# A nanobody against a STAS domain-containing protein

The starting design is a 119-residue nanobody that lies against a helix and a neighbouring strand of its target, a STAS domain-containing protein, using its framework as well as its three CDR loops. Every structure and binding effect described here is predicted by computation rather than measured.

Target sequence: MALQITYSAGVYEINGMLISKNGNTLKSHIEALMECSKGIVLSLNKVLEIDGEAVKSIMSLYEKARRNDKMFYIIGMKNKKVSEKFSSLNLNDILL

Starting nanobody: QVQLQESGGGLVQAGGSLRLSCAASGYTPSIISMGWYRQAPGKEREFVAAIDNDGDTIYADSVKGRFTISRDNAKNTVYLQMNSLKPEDTAVYYCAAIVLVRGGRKPYWGQGTQVTVSS

Numbering runs sequentially along each chain, not by an antibody scheme. On the helix, target His29 is surrounded by binder Ser33, Tyr37, Phe47, Ala50 and Ile98, while CDR3 covers the turns beyond it. On the strand, target Leu3 and Ile5 pair with the binder's backbone around Tyr59 and Asp61. Binder Asp54 and Asp56 form salt bridges with Lys21 in a target loop.

## CDR3 and CDR1 along the helix

The first variant, Arg105Thr in CDR3, strengthens the modelled interaction. Arginine hydrogen-bonds to target Ser28 but brings its positive charge close to target Lys27. Threonine is short and neutral, and hydrogen-bonds to target Glu31 instead. Both the relief of repulsion and the new bond plausibly contribute, and this variant becomes the running best.

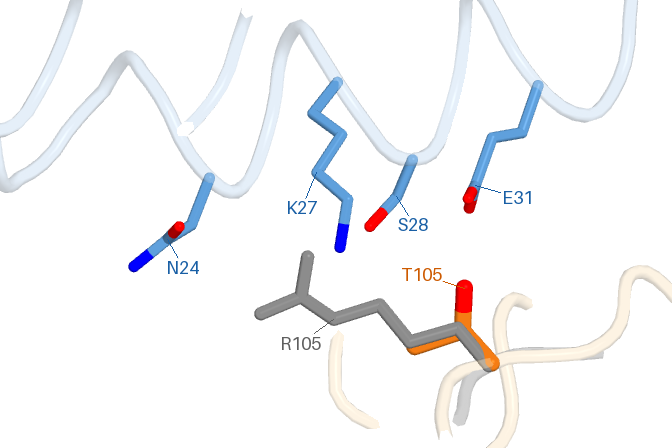
Arg105Thr near target Lys27, Ser28 and Glu31, with the old side chain gray, the new one orange and target residues blue. These views use one predicted model apiece and draw its polar contacts as dashes; a bond that most other predictions lack is treated as absent in the text.

Gly35Ser, in CDR1, is expected to hurt badly. Glycine only grazes target His29, and with serine the binder has no reliable placement. There may be no room for even a small side chain beside the histidine, so glycine stays.

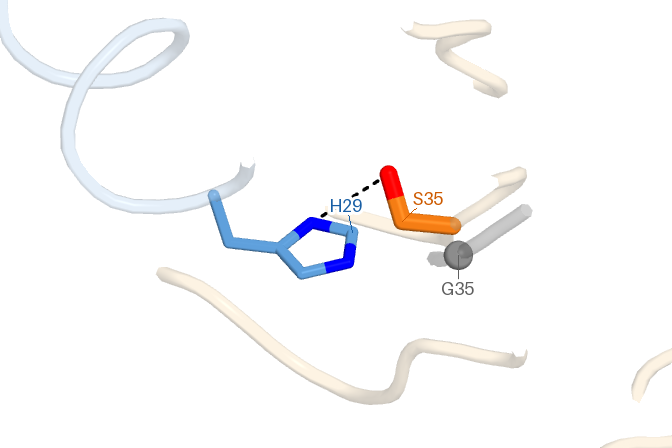
Gly35Ser beside target His29.

With Pro29Phe, also in CDR1, the modelled interaction is essentially unchanged. Neither residue makes lasting contact with the target, which probably explains the tolerance. The running best keeps proline.

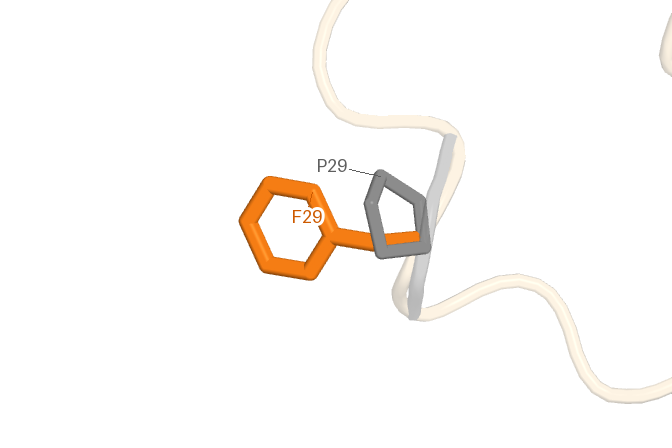
Pro29Phe, with no target residue near enough to draw.

Combining Thr105His and Pro107Met in CDR3 makes the modelled interaction much weaker. In the running best, threonine bonds to target Glu31 and proline rests against target Ala32 and Glu35. Larger residues may fit poorly there, but the variant's position is too uncertain to show this or to single out either substitution.

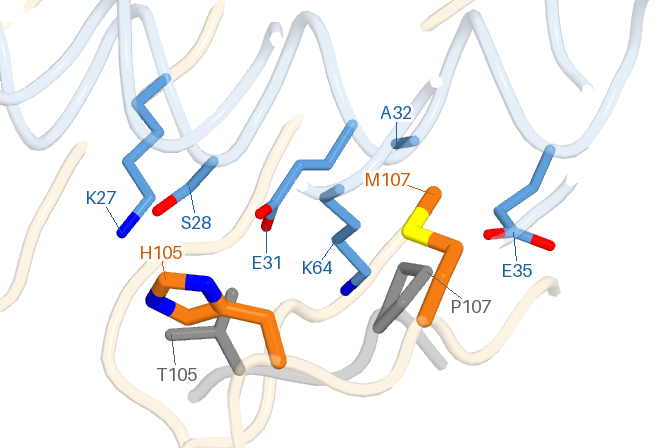
Thr105His and Pro107Met, with target residues including Glu31, Ala32 and Glu35.

## The strand and the helix face

Ile58Leu with Tyr59Val, in CDR2, is expected to hurt. Isoleucine fits between target Leu3 and Ile5 on the strand and target Thr25 and Leu26 on the helix. Leucine, equal in size but differently branched, loses the Thr25 contact. Valine preserves the backbone hydrogen bond to target Ile5, so poorer packing at 58 is a reasonable suspect, though it is not isolated.

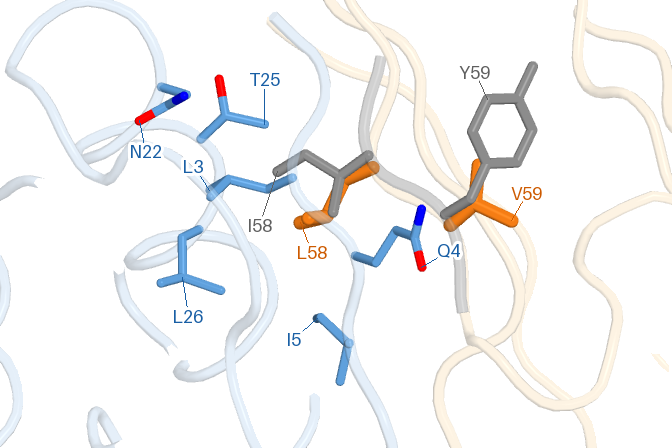
Ile58Leu and Tyr59Val among target Leu3, Ile5, Thr25 and Leu26.

The modelled interaction gets far weaker when Ser33Lys in CDR1 joins Ile98Leu and Pro107Leu in CDR3. All three original residues touch the helix: serine hydrogen-bonds to target His29, isoleucine lies against target Ser28 and His29, and proline covers target Ala32 and Glu35. No dependable complex emerges, perhaps because this close-fitting surface cannot absorb so much reshaping.

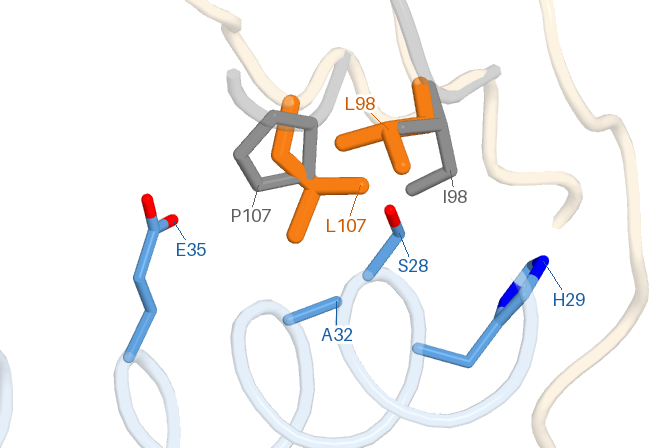
Pro107Leu and Ile98Leu laid onto the earlier design's pose, beside target Ser28, His29, Ala32 and Glu35.

## The target loop and the interface rim

Pro29Phe in CDR1, now paired with Asp56Val in CDR2, is expected to help greatly. Position 56 trades its salt bridge with target Lys21 for packing against target Asn22. Nearby, binder Asp52 gains a hydrogen bond to target Thr25, and binder Asp54 stops packing against target Lys21.

Phenylalanine still makes no lasting contact and had little effect alone, so valine probably deserves the credit. An exposed salt bridge can be worth little because water already satisfies both charges, and compact nonpolar packing may serve better. Both substitutions enter the running best.

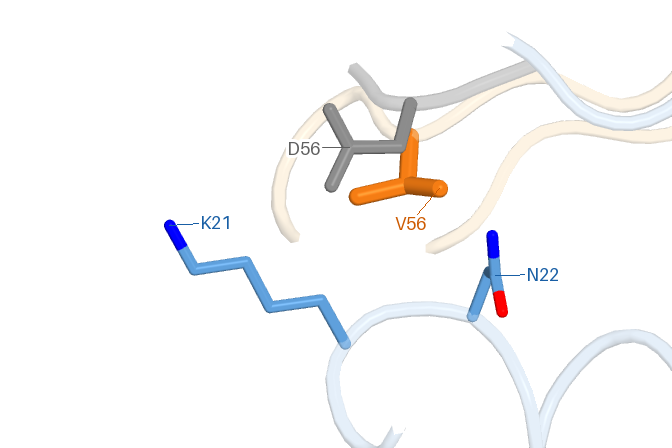
Asp56Val next to target Lys21 and Asn22.

Lys106Arg in CDR3 leaves the modelled interaction about where it was. The charge is conserved and neither side chain steadily engages the target. The running best is unchanged.

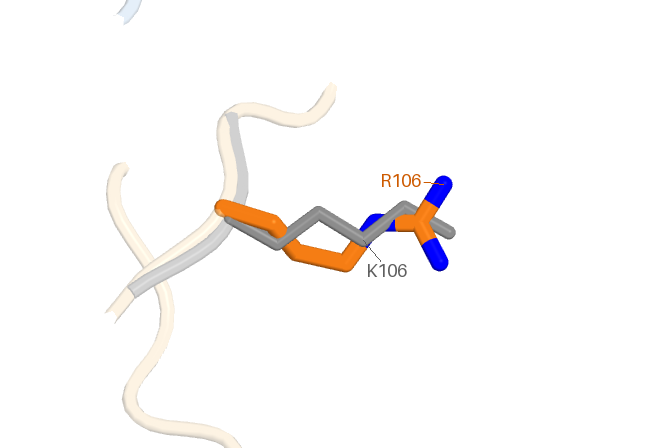
Lys106Arg, with no target residue within drawing distance.

Together, Gly35Thr in CDR1 and Asp52Ser in CDR2 sharply weaken the modelled interaction. The variant adds bulk near target His29, replaces the aspartate bonded to target Thr25, and cannot be placed with confidence. Crowding at 35 would agree with the Gly35Ser result, although position 52 may contribute.

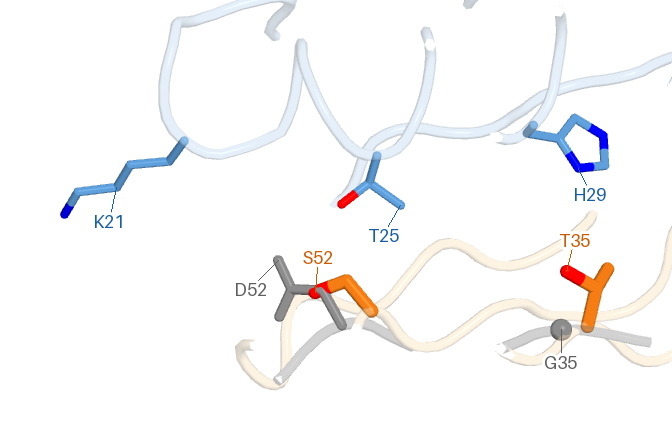
Asp52Ser and Gly35Thr with target Lys21, Thr25 and His29.

A variant with one substitution in each CDR, Ile32Thr, Asp52Asn and Lys106Arg, is expected to help. Asparagine keeps the hydrogen bond to target Thr25 and also packs against it, and binder Phe47 gains contact with target Leu33. Position 32 loses a faint contact with target Ser28, while Arg106 just brushes target Glu35. A neutral amide is easier to bury than a carboxylate, which may explain the gain, but Asp52Asn is not tested alone. All three are carried forward.

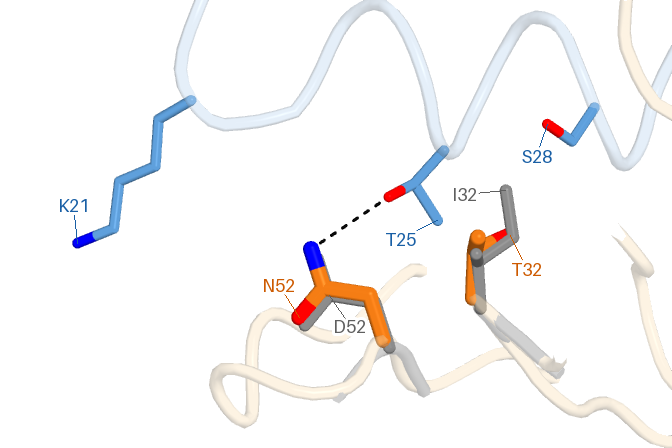
Asp52Asn and Ile32Thr with target Lys21, Thr25 and Ser28.

## CDR2 and the centre of the interface

Asn52Asp and Tyr59Trp in CDR2, with Thr105Asn in CDR3, leave the modelled interaction much weaker. Aspartate still bonds to target Thr25 but no longer packs against it. Position 105 gives up its bond to target Glu31 and a backbone bond to target Lys64, reaching target Ser28 instead. Position 59 adds a backbone bond to target Leu3, apparently too little to offset the losses.

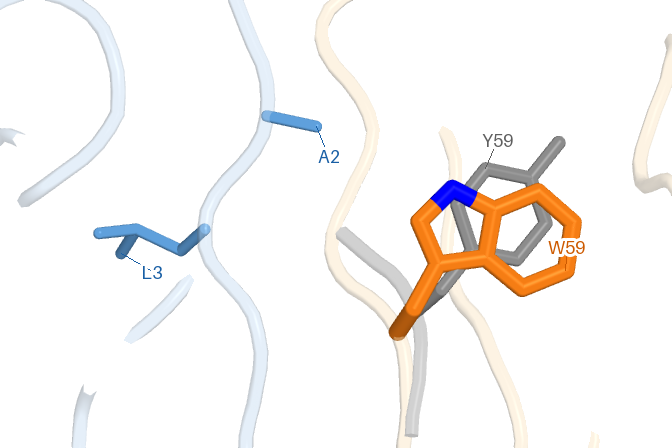
Tyr59Trp beside target Ala2 and Leu3.

The CDR2 pair Asp54Gly and Ile58Tyr is expected to hurt severely, and yields no trustworthy arrangement. Asp54 has no lasting target contact in the running best, whereas Ile58 sits between the target's strand and helix. Tyrosine may be too large for that space, though glycine could also loosen the loop.

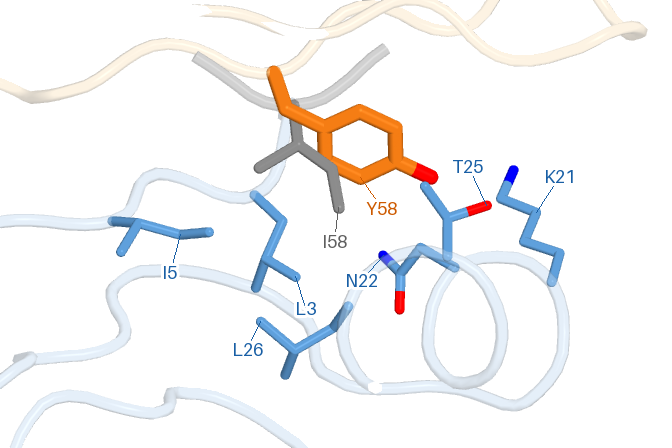
Ile58Tyr amid target residues including Leu3, Ile5, Thr25 and Leu26.

A large weakening of the modelled interaction follows Gly35Leu in CDR1 with Pro107Ile in CDR3. The new contacts cannot be established. Leucine presumably crowds target His29, while isoleucine removes the rigid proline ring that lay against target Ala32 and Glu35.

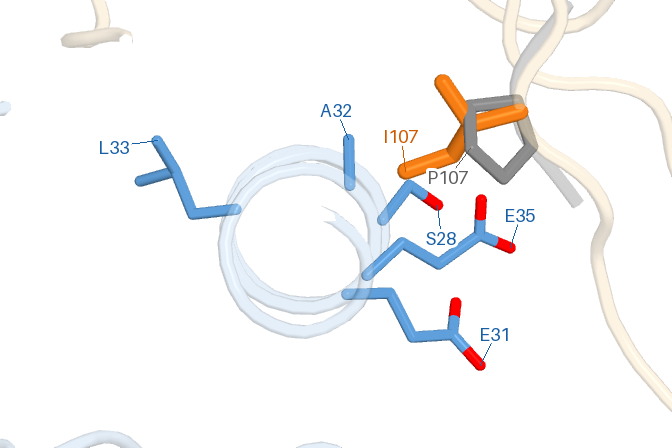
Pro107Ile laid onto the earlier design's pose, near target Glu31, Ala32 and Glu35.

Ala50Ser, Val56Ile and Ile58Arg, all in CDR2, are expected to hurt greatly. In the running best, alanine touches target His29, valine meets target Lys21 and Asn22, and isoleucine occupies the largely hydrophobic patch around target Leu26. Burying arginine's charge there would be costly, but without a credible complex that remains an inference.

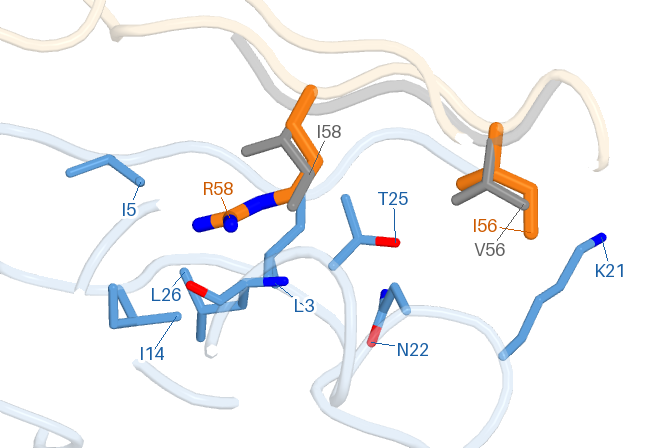
Ile58Arg and Val56Ile laid onto the earlier design's pose, with target Leu3, Ile5, Lys21, Asn22 and Leu26.

With Ser33Phe and Gly35Ala in CDR1 and Tyr59Phe in CDR2, the modelled interaction gets far weaker, and the binder's placement is unresolved. Phenylalanine at 33 cannot reproduce serine's hydrogen bond to target His29, and alanine adds bulk near the same histidine. These seem likelier causes than position 59, which bonds to target Ile5 through its backbone.

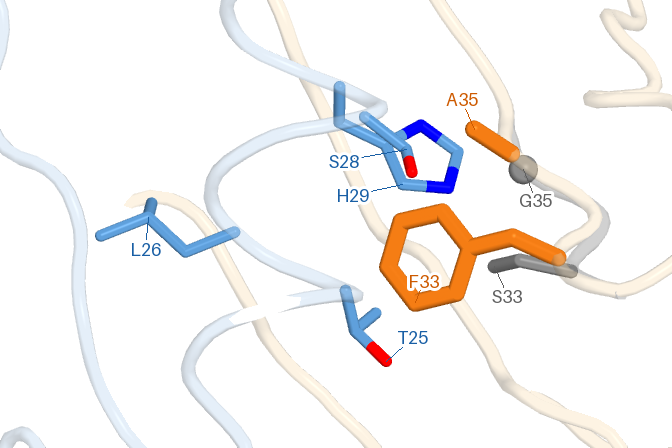
Ser33Phe and Gly35Ala laid onto the earlier design's pose, beside target Thr25, Leu26, Ser28 and His29.

## The strand and helix flanks

Ile58Leu and Tyr59His in CDR2, plus Pro107Tyr in CDR3, are expected to hurt heavily. Tyrosine retains packing against target Ala32 and Glu35 and adds hydrogen bonds to target Glu31 and Lys64. Histidine keeps the backbone bond to target Ile5, but leucine loses its packing against that residue. Poorer fit at 58 or the loss of proline's rigidity may outweigh the new bonds, a reminder that added contacts need not improve a design.

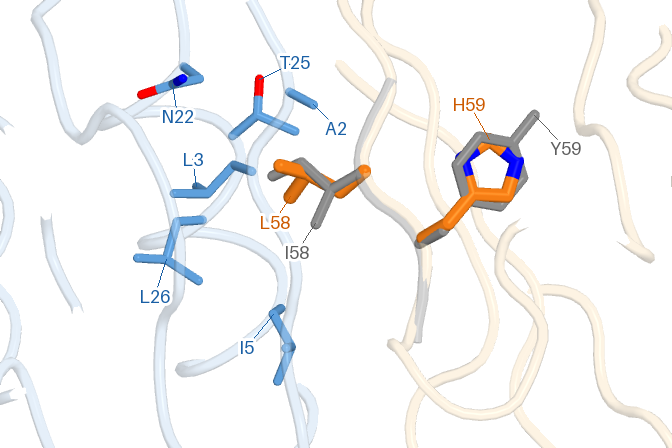
Ile58Leu and Tyr59His near target Leu3, Ile5, Thr25 and Leu26.

Thr105Arg, which restores the starting residue in CDR3, makes the modelled interaction much weaker. The bonds to target Glu31 and Lys64 disappear, and positive charge again sits near target Lys27. As a lone substitution, it confirms the predicted preference for threonine over arginine here.

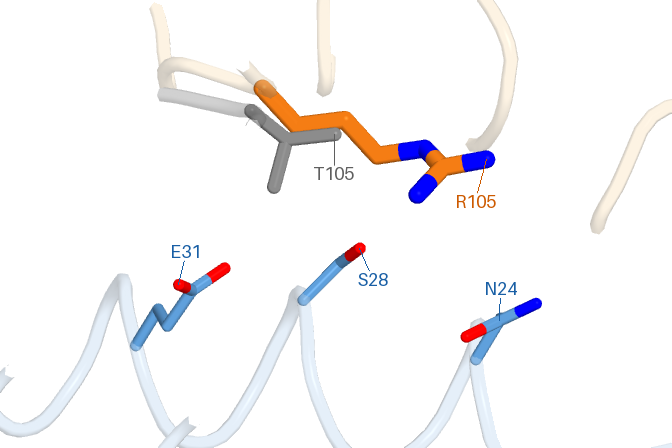
Thr105Arg with target Asn24, Ser28 and Glu31.

## The whole interface

The overall best design carries Pro29Phe, Ile32Thr, Asp52Asn, Asp56Val, Arg105Thr and Lys106Arg. Its complex is confidently predicted, and its modelled interaction is far stronger than the starting design's.

Final nanobody: QVQLQESGGGLVQAGGSLRLSCAASGYTFSITSMGWYRQAPGKEREFVAAINNDGVTIYADSVKGRFTISRDNAKNTVYLQMNSLKPEDTAVYYCAAIVLVRGGTRPYWGQGTQVTVSS

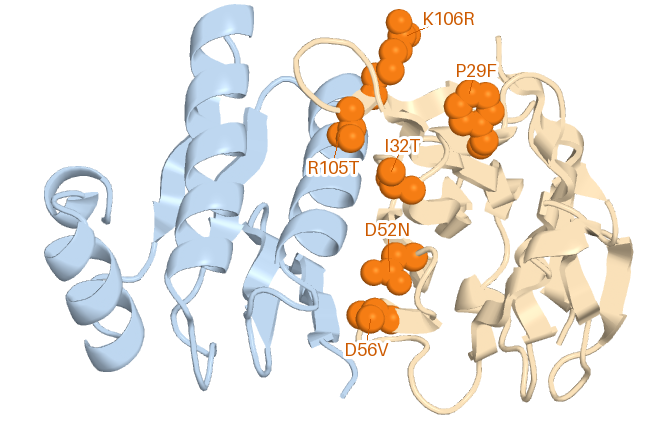
The final complex, with the target pale blue, the binder pale orange and side chains that differ from the start as orange spheres.

The predictions favor a close fit around target His29: small residues at binder Ser33, Gly35 and Ala50, bordered by Tyr37, Phe47 and Ile98, although the two aromatics are never varied. They also favor Ile58 between strand and helix, backbone pairing through binder positions 59 and 61, and Pro107 against the helix. Around this core, the preferred binder residues are compact and uncharged: threonine at 105 for target Glu31, valine at 56 for the target loop and, less certainly, asparagine at 52 for target Thr25. Binder positions 29 and 106 appear to matter little.

The clearest things to avoid are arginine at 105, near target Lys27, and a side chain at binder position 35. On evidence from combined substitutions only, the predictions also disfavor bulk at binder position 33 and replacing Ile58 or Pro107.